# Changing a nanobody against a BTB domain-containing protein

The target was a BTB domain-containing protein from Neoptera.

Target sequence: MASPKDPQQFCVRWNSYQSNLQSAFPKLLTNEHFVDVTLACESRMVKCHKVVLSACSAYFEKLLVQNPCQHPIIFMKDMKYWEVQALVDFMYKGEVNVTQDELASLLKAAEALEVRGLCGQQV

Starting nanobody, the binder, numbered sequentially along its chain: QVQLVESGGGLVQAGASLRLSCAASGSTSGMYVYRAGWYRQAPGKQRELVAAISMLTGNANYADSVKGRFTISRDRAKNMVYLQMNSLKPEDTAVYYCNFNYIRGGILEESWGQGTQVTVSS

Predicted structure:
Amino acid sequence: MASPKDPQQFCVRWNSYQSNLQSAFPKLLTNEHFVDVTLACESRMVKCHKVVLSACSAYFEKLLVQNPCQHPIIFMKDMKYWEVQALVDFMYKGEVNVTQDELASLLKAAEALEVRGLCGQQV
Amino acid sequence: QVQLVESGGGLVQAGASLRLSCAASGSTSGMYVYRAGWYRQAPGKQRELVAAISMLTGNANYADSVKGRFTISRDRAKNMVYLQMNSLKPEDTAVYYCNFNYIRGGILEESWGQGTQVTVSS
């Protein structure tokens, strides 16, 4: 134990911290709590969070940082709604289920949005 | 485990050209490669991206230092990636690594090659 003049520090660690955050964000998406950005695609809308989009996509990070707005609406031209929804699910959950026929289209959409984890490592 | 194998490195004089190749070896069954890249690491420096290509679309991007001199290309059928390096400079001296991003068994994975030395003498 350290002396009173030089107090010992302790590492207090939350072992499940990452898994707790990973489970919390999808619930905020489903419940639409704190949503601050809307993705509009094929006359439908996905309400989500700037912080998640920016963390998971270099495209959205650049766009949202450079254009501050309280609740922007971003039009997803030339993308299908199912692709937008699947990529949002991927950003929040780290996984998404697609058929083999859908995989090429999803990956092309991920490339256009520079989705991390699907666009390769930046070292 | 998927192993990437680079070839085509060597010692050349400034102004020369080299063509690097990268192929997967080992168990490649069920591997769906969607992105590949070339990185390099010079002595005492961090690994840096040189060029990357979408295996799906063929869209490529390049580091500023190599634009106009290097060309990345791919062969989708063979899961091969190439780097044509023209007008080589001593500053291009480095170990060059290829990198694949792929899906196998529903899992996103990344593999790196062992590297191939490129040395450009003045």

All structures and effects described here come from a prediction model, not from measurement, and real binding may differ.

## Tyr34 to Gly

The first mutant changed the binder's Tyr34, a CDR1 residue resting against the target's Leu107 and Leu118, to Gly. Predicted affinity was lower, and the starting design was kept. The mutant could not be placed reliably on the target. Glycine has no side chain, so it probably left the two leucines uncovered.

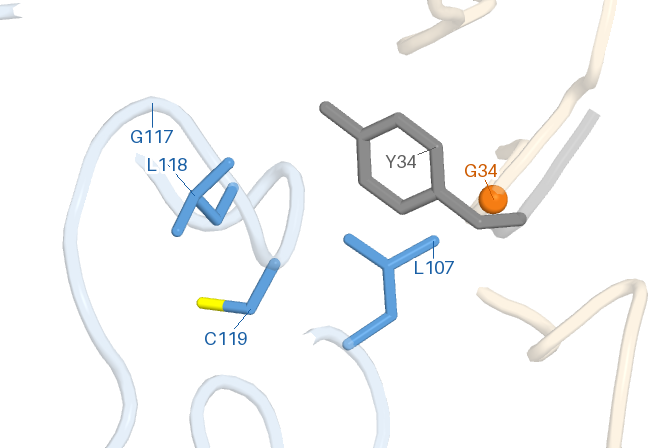
Tyr34 to Gly near target Leu107 and Leu118, with the old side chain in gray, the new residue in orange and the target's residues in blue. These views use one predicted model apiece and draw its polar contacts as dashes; the discussion ignores those that don't recur across predictions.

## Leu108 to Tyr

In CDR3, the binder's Leu108 lay against the target's Phe90 and Leu118. Changing it to Tyr was predicted to impair binding, so the change was dropped. No dependable pose emerged, perhaps because a rigid ring with a polar tip fitted poorly in this hydrophobic spot.

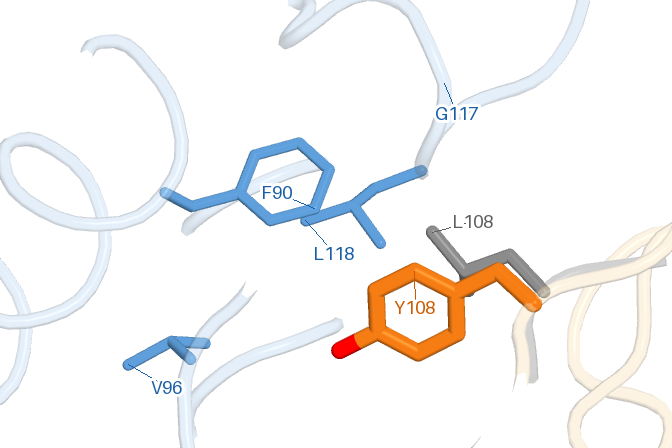
Leu108 to Tyr beside target Phe90 and Leu118.

## Tyr34 to Lys and Ile103 to Thr

This mutant combined Tyr34 to Lys with Ile103 to Thr in CDR3. Both old side chains touched the target's Leu107, with the tyrosine also reaching target Leu118 and the isoleucine target Leu103. The predicted effect was negative, and neither change was kept. The pose was uncertain. Both changes brought polar groups to a leucine-rich surface, and either could have been responsible.

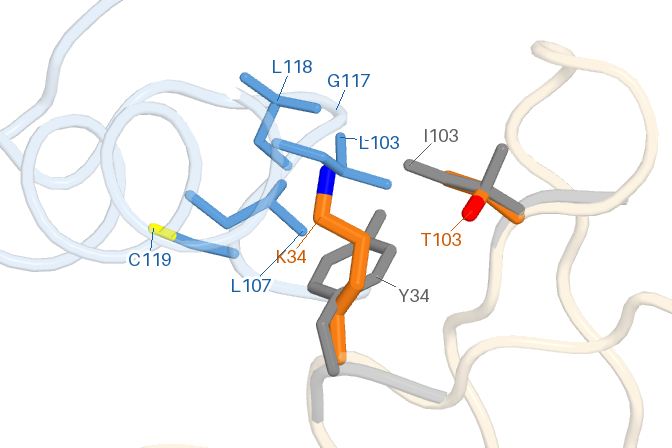
Tyr34 to Lys and Ile103 to Thr, laid onto the earlier design's pose, near target Leu103, Leu107 and Leu118.

## Tyr34 to Phe

The binder's Tyr34, in contact with target Leu107 and Leu118, was changed to Phe. Predicted affinity was higher, making this the best design so far. The new ring touched the same two leucines. Since Phe lacks only the hydroxyl, the gain may have come from keeping the ring's shape without burying a polar group.

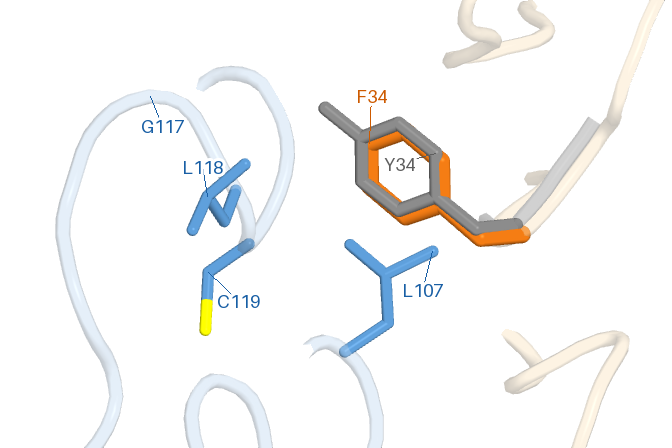
Tyr34 to Phe beside target Leu107 and Leu118.

## Leu56 to Glu and Leu108 to Tyr

On the Phe34 design, Leu56 to Glu in CDR2 was paired with Leu108 to Tyr. The binder's Leu56 had leaned on target Leu107 and Lys108, and its Leu108 on target Phe90 and Leu118. The predicted effect was strongly negative, and the pair was discarded. No reliable pose was found. Tyr108 had already been unfavorable alone, and Glu56 may have added to the cost by placing a charge beside the target's Leu107.

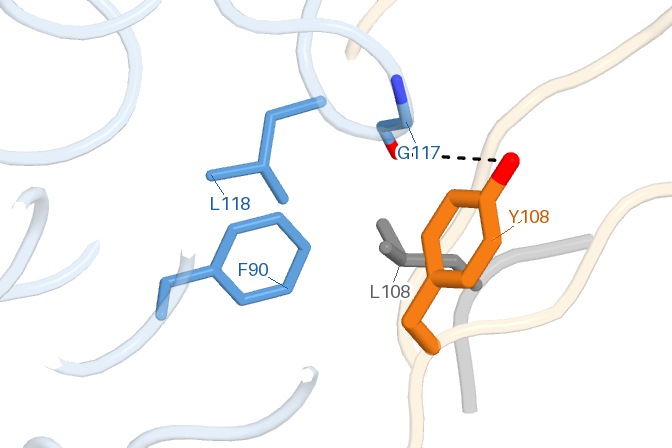
The Leu108 to Tyr change beside target Phe90 and Leu118.

## Thr57 to Asp and Asn59 to Tyr

Two CDR2 changes came together, Thr57 to Asp and Asn59 to Tyr. The threonine touched target Lys108 and hydrogen-bonded to target Glu111, which the asparagine only grazed. Predicted affinity fell, so the Phe34 design stayed. The pose was unclear. Aspartate could have repelled the glutamate, although the tyrosine's bulk might also have mattered.

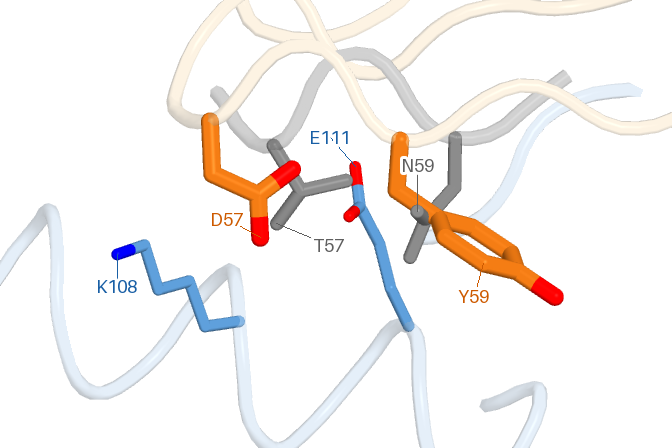
Thr57 to Asp and Asn59 to Tyr near target Lys108 and Glu111.

## Tyr32 to Lys and Phe34 to Leu

In CDR1, Tyr32 was changed to Lys and Phe34 to Leu. The tyrosine had covered target Leu103 and Leu107, and the phenylalanine target Leu107 and Leu118. This mutant was predicted to impair binding severely and was set aside. It had no trustworthy pose. A charge near the leucines, the loss of the ring at position 34, or both could explain this.

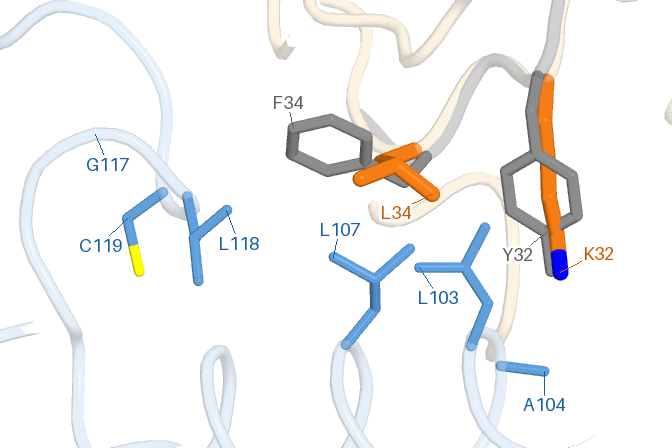
Tyr32 to Lys and Phe34 to Leu, laid onto the earlier design's pose, near target Leu103, Leu107 and Leu118.

## Ser54 to Lys and Leu56 to Gln

The binder's Ser54, in CDR2, hydrogen-bonded to target Glu111, while its Leu56 touched target Leu107 and Lys108. Changing Ser54 to Lys and Leu56 to Gln gave lower predicted affinity, and neither was retained. The model could not settle on a pose. Lysine can pair with glutamate but may have been too long here, and glutamine may have weakened a hydrophobic contact.

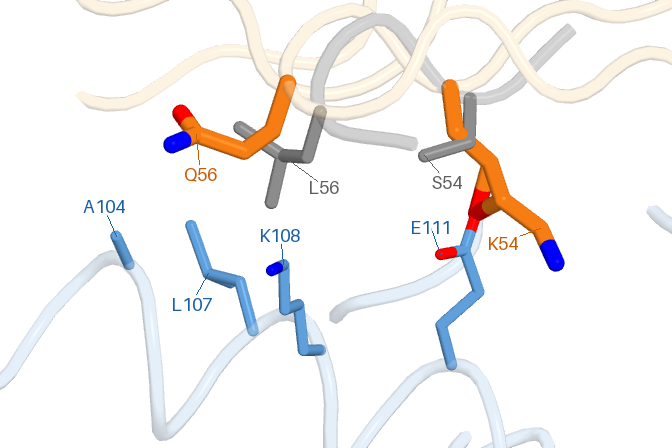
Ser54 to Lys and Leu56 to Gln near target Leu107, Lys108 and Glu111.

## Arg35 to Asp and Leu108 to Trp

This mutant carried Arg35 to Asp in CDR1 and Leu108 to Trp. The arginine lay along target Cys119 and Gly120, hydrogen-bonding to the Cys119 backbone, and the leucine met target Phe90 and Leu118. Predicted affinity was much lower, and both changes were dropped. The placement was unreliable. Aspartate lacks arginine's reach and hydrogen-bond donors, while tryptophan may have been too large.

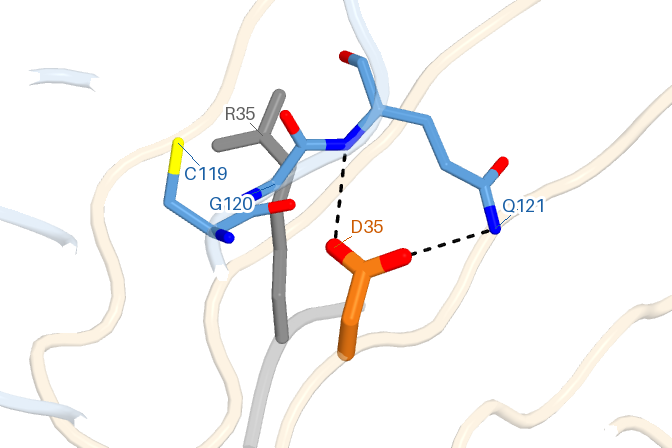
The Arg35 to Asp change near target Cys119, Gly120 and Gln121.

## Thr57 to Trp and Leu108 to Pro

Thr57 to Trp altered the binder residue touching target Lys108 and Glu111, and Leu108 to Pro the one touching target Phe90 and Leu118. Together they had a large negative predicted effect and were not kept. No convincing pose remained. Tryptophan might have crowded the target helix, or proline might have distorted CDR3.

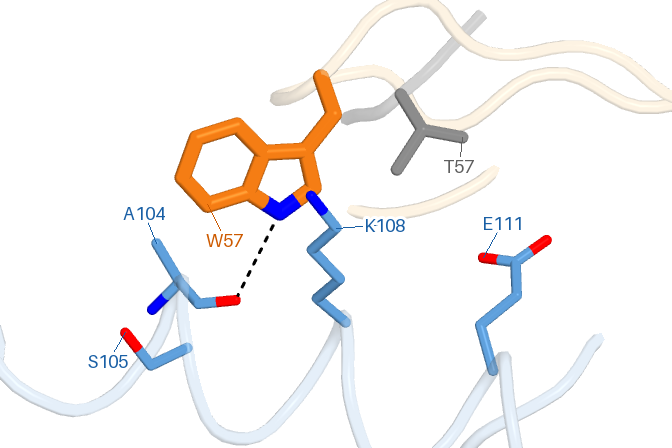
The Thr57 to Trp change near target Lys108 and Glu111.

## Leu108 to Met

The binder's Leu108, still against target Phe90 and Leu118, was changed to Met alone. The predicted effect was negative, and leucine stayed. Methionine kept the contact with target Leu118 but lost Phe90. Being hydrophobic was apparently not enough, and the flexible, unbranched chain may have filled the space less well.

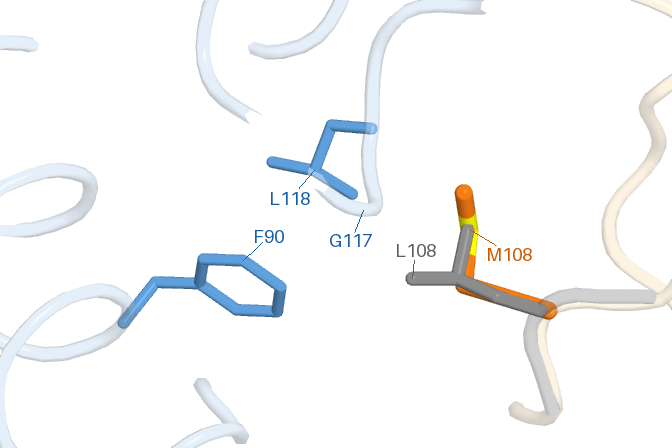
Leu108 to Met beside target Phe90 and Leu118.

## Phe34 to Leu and Thr57 to Gln

Here Phe34 to Leu was combined with Thr57 to Gln. The ring had touched target Leu107 and Leu118, and the threonine had touched target Lys108 and hydrogen-bonded to Glu111. Predicted affinity dropped sharply, so the Phe34 design remained. The pose was again uncertain. Both mutants containing Leu34 fared poorly, which hinted that this position needs a ring, though each carried a second change.

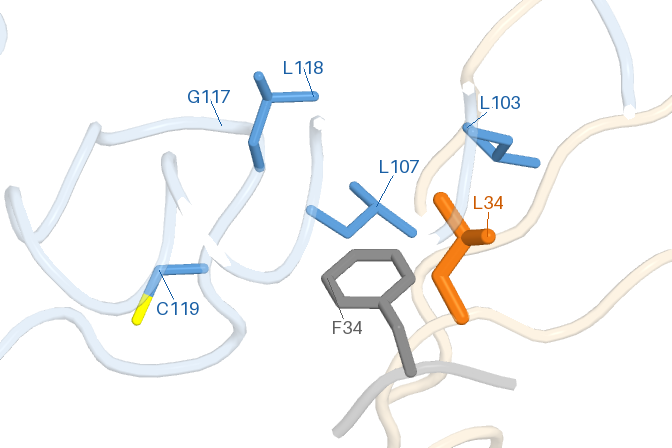
The Phe34 to Leu change near target Leu107 and Leu118.

## Tyr32 to Leu and Leu108 to Val

The binder's Tyr32, against target Leu103 and Leu107, was changed to Leu, and its Leu108, against target Phe90 and Leu118, to Val. The pair was predicted to improve binding and became the best design so far.

Leu32 kept both contacts, whereas Val108 only brushed target Gly117 and Leu118. Elsewhere, the binder's Phe34 gained contact with target Cys119, its Arg35 reached target Gln121, and its framework Tyr39 hydrogen-bonded to that glutamine. The smaller side chains may have let this target loop settle closer, but their contributions could not be separated.

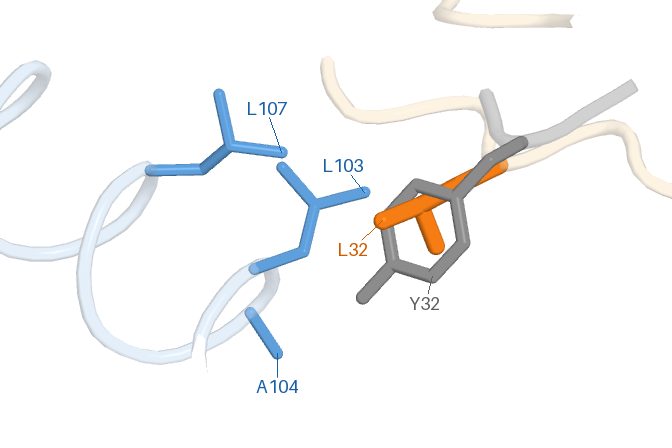
The Tyr32 to Leu change beside target Leu103 and Leu107.

## Ser54 to Ala and Gly105 to Arg

Building on that design, this mutant added Ser54 to Ala and, in CDR3, Gly105 to Arg. The serine hydrogen-bonded to target Glu111, and the glycine made no lasting target contact. The predicted effect was positive, and both changes were carried forward.

Ala54 rested against target Glu111, while the binder's Thr57 gained contact with that glutamate and its Asn59 hydrogen-bonded to it. The binder's Arg35 also touched target Cys119. Neighbors may thus have compensated for the lost serine bond. Arg105 had no steady contact, so any role it played was unexplained.

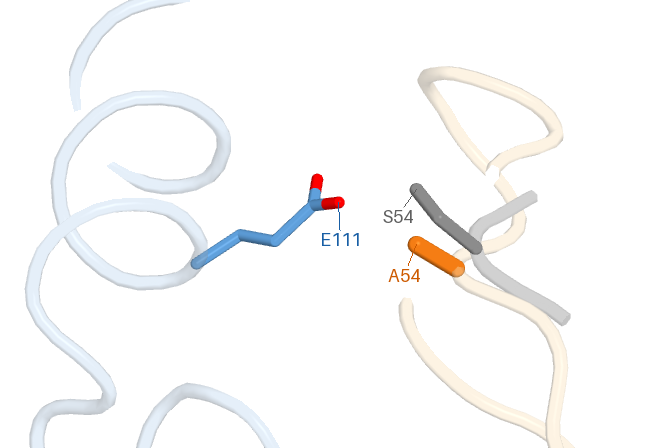
The Ser54 to Ala change beside target Glu111.

## Asn61 to Ser and Val108 to Ile

The changes here were Asn61 to Ser in CDR2 and Val108 to Ile. The asparagine touched target Val123 and hydrogen-bonded to its backbone and to target Gln122. The valine only skimmed target Gly117 and Leu118. Predicted affinity rose, giving a new best design so far.

Ser61 kept the Val123 interactions but lost the bond to Gln122. Ile108 sat against target Phe90, Gly117 and Leu118. Its extra carbon plausibly restored the reach to Phe90 while keeping valine's branching near the backbone, although it was not tested alone.

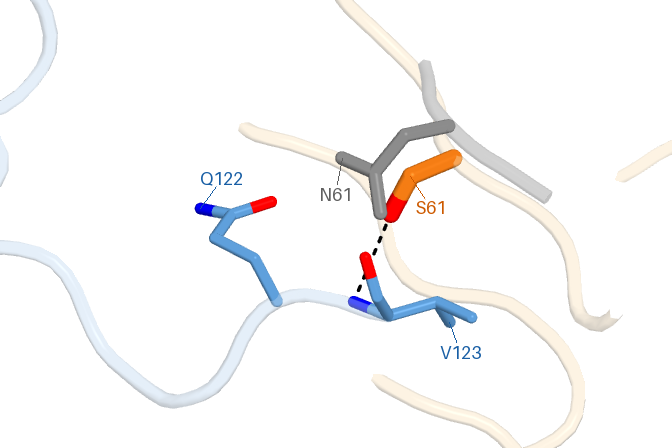
The Asn61 to Ser change beside target Gln122 and Val123.

## Ile103 to Tyr

The binder's Ile103, nestled against target Leu103 and Leu107, was changed to Tyr. This was predicted to impair binding greatly, and isoleucine was retained. No reliable pose was obtained. Tyrosine was probably too bulky or too polar for a site suited to a compact hydrophobic side chain.

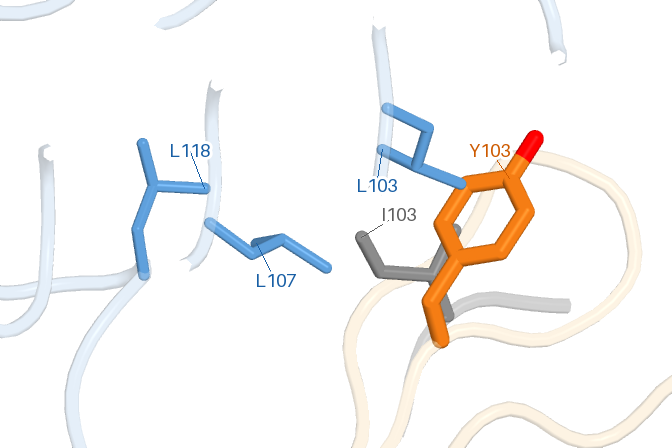
Ile103 to Tyr near target Leu103, Leu107 and Leu118.

## Leu32 to Tyr and Ser61 to Asn

Leu32 to Tyr and Ser61 to Asn restored two starting residues. The leucine touched target Leu103 and Leu107, and the serine held target Val123. Predicted affinity was essentially unchanged, and the best design so far stayed in place.

Tyr32 made the same contacts, and Asn61 regained its hydrogen bond to target Gln122. Unless the two effects cancelled, this suggested that the earlier gains involving these positions owed more to the accompanying changes at binder position 108.

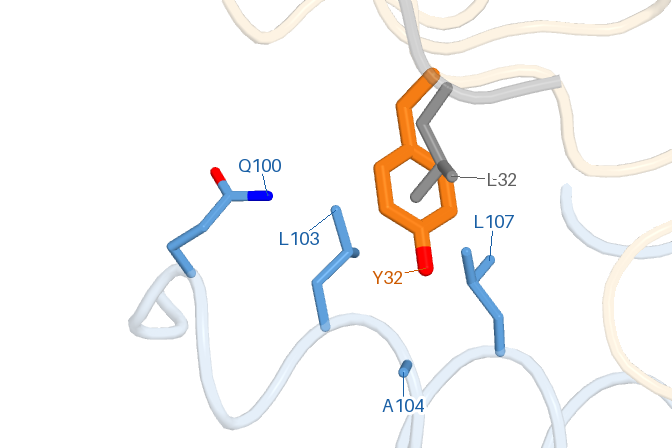
The Leu32 to Tyr change beside target Leu103 and Leu107.

## Ala54 to Gly and Asn59 to Ile

The binder's Ala54 touched target Glu111, and its Asn59 hydrogen-bonded to the same residue. With Ala54 to Gly and Asn59 to Ile, the predicted effect was neutral, and the changes were not adopted. Both new residues made only glancing contact with the glutamate, suggesting that neither original interaction was essential.

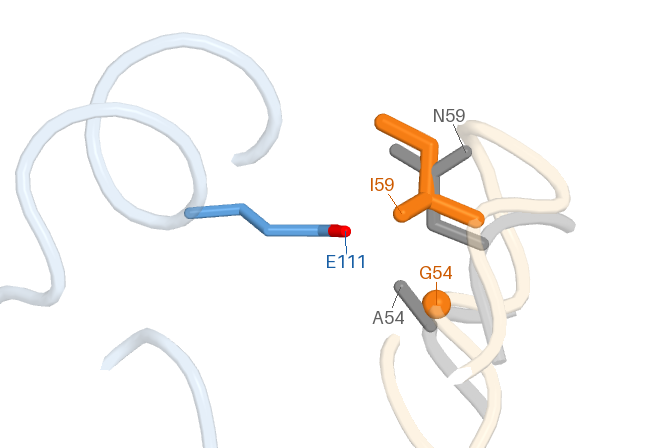
Ala54 to Gly and Asn59 to Ile beside target Glu111.

## What the predictions favored

The best design overall was the mutant that introduced Ser61 and Ile108. It differed from the start by Tyr32 to Leu, Tyr34 to Phe, Ser54 to Ala, Asn61 to Ser, Gly105 to Arg and Leu108 to Ile. Its predicted affinity was much higher, and its interface was modelled with confidence.

Its sequence: QVQLVESGGGLVQAGASLRLSCAASGSTSGMLVFRAGWYRQAPGKQRELVAAIAMLTGNASYADSVKGRFTISRDRAKNMVYLQMNSLKPEDTAVYYCNFNYIRRGIIEESWGQGTQVTVSS

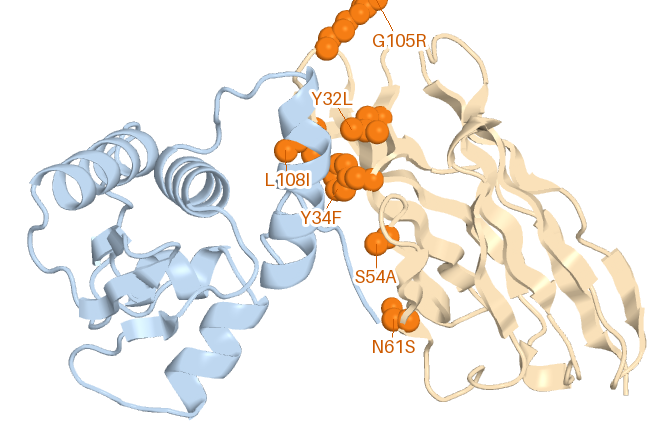
The whole final complex, with the target in pale blue, the binder in pale orange and the side chains that differ from the start as orange spheres.

Above all, the predictions favored well-fitted hydrophobic side chains over the target's Phe90, Leu103, Leu107 and Leu118. On the binder, that meant Phe at 34, Ile at 103 and a compact, branched residue such as Ile at 108. Leu56 extended this surface, though it was only changed in pairs, and position 32 appeared to accept Leu or Tyr.

Around that core, the favored design met target Glu111 with a small residue at binder position 54 and a hydrogen bond from Thr57, while position 59 seemed more tolerant. The binder's Arg35 and Tyr39 hydrogen-bonded to target Gln121, its framework Leu49 lay along the target's tail, and Ser or Asn at 61 held the backbone of target Val123.

The clearest changes to avoid were Gly at binder position 34, Tyr at 103, and Tyr or Met at 108. Paired changes also argued, less directly, against charges beside the target's leucines, Leu at 34, and replacing the binder's Arg35 or Thr57.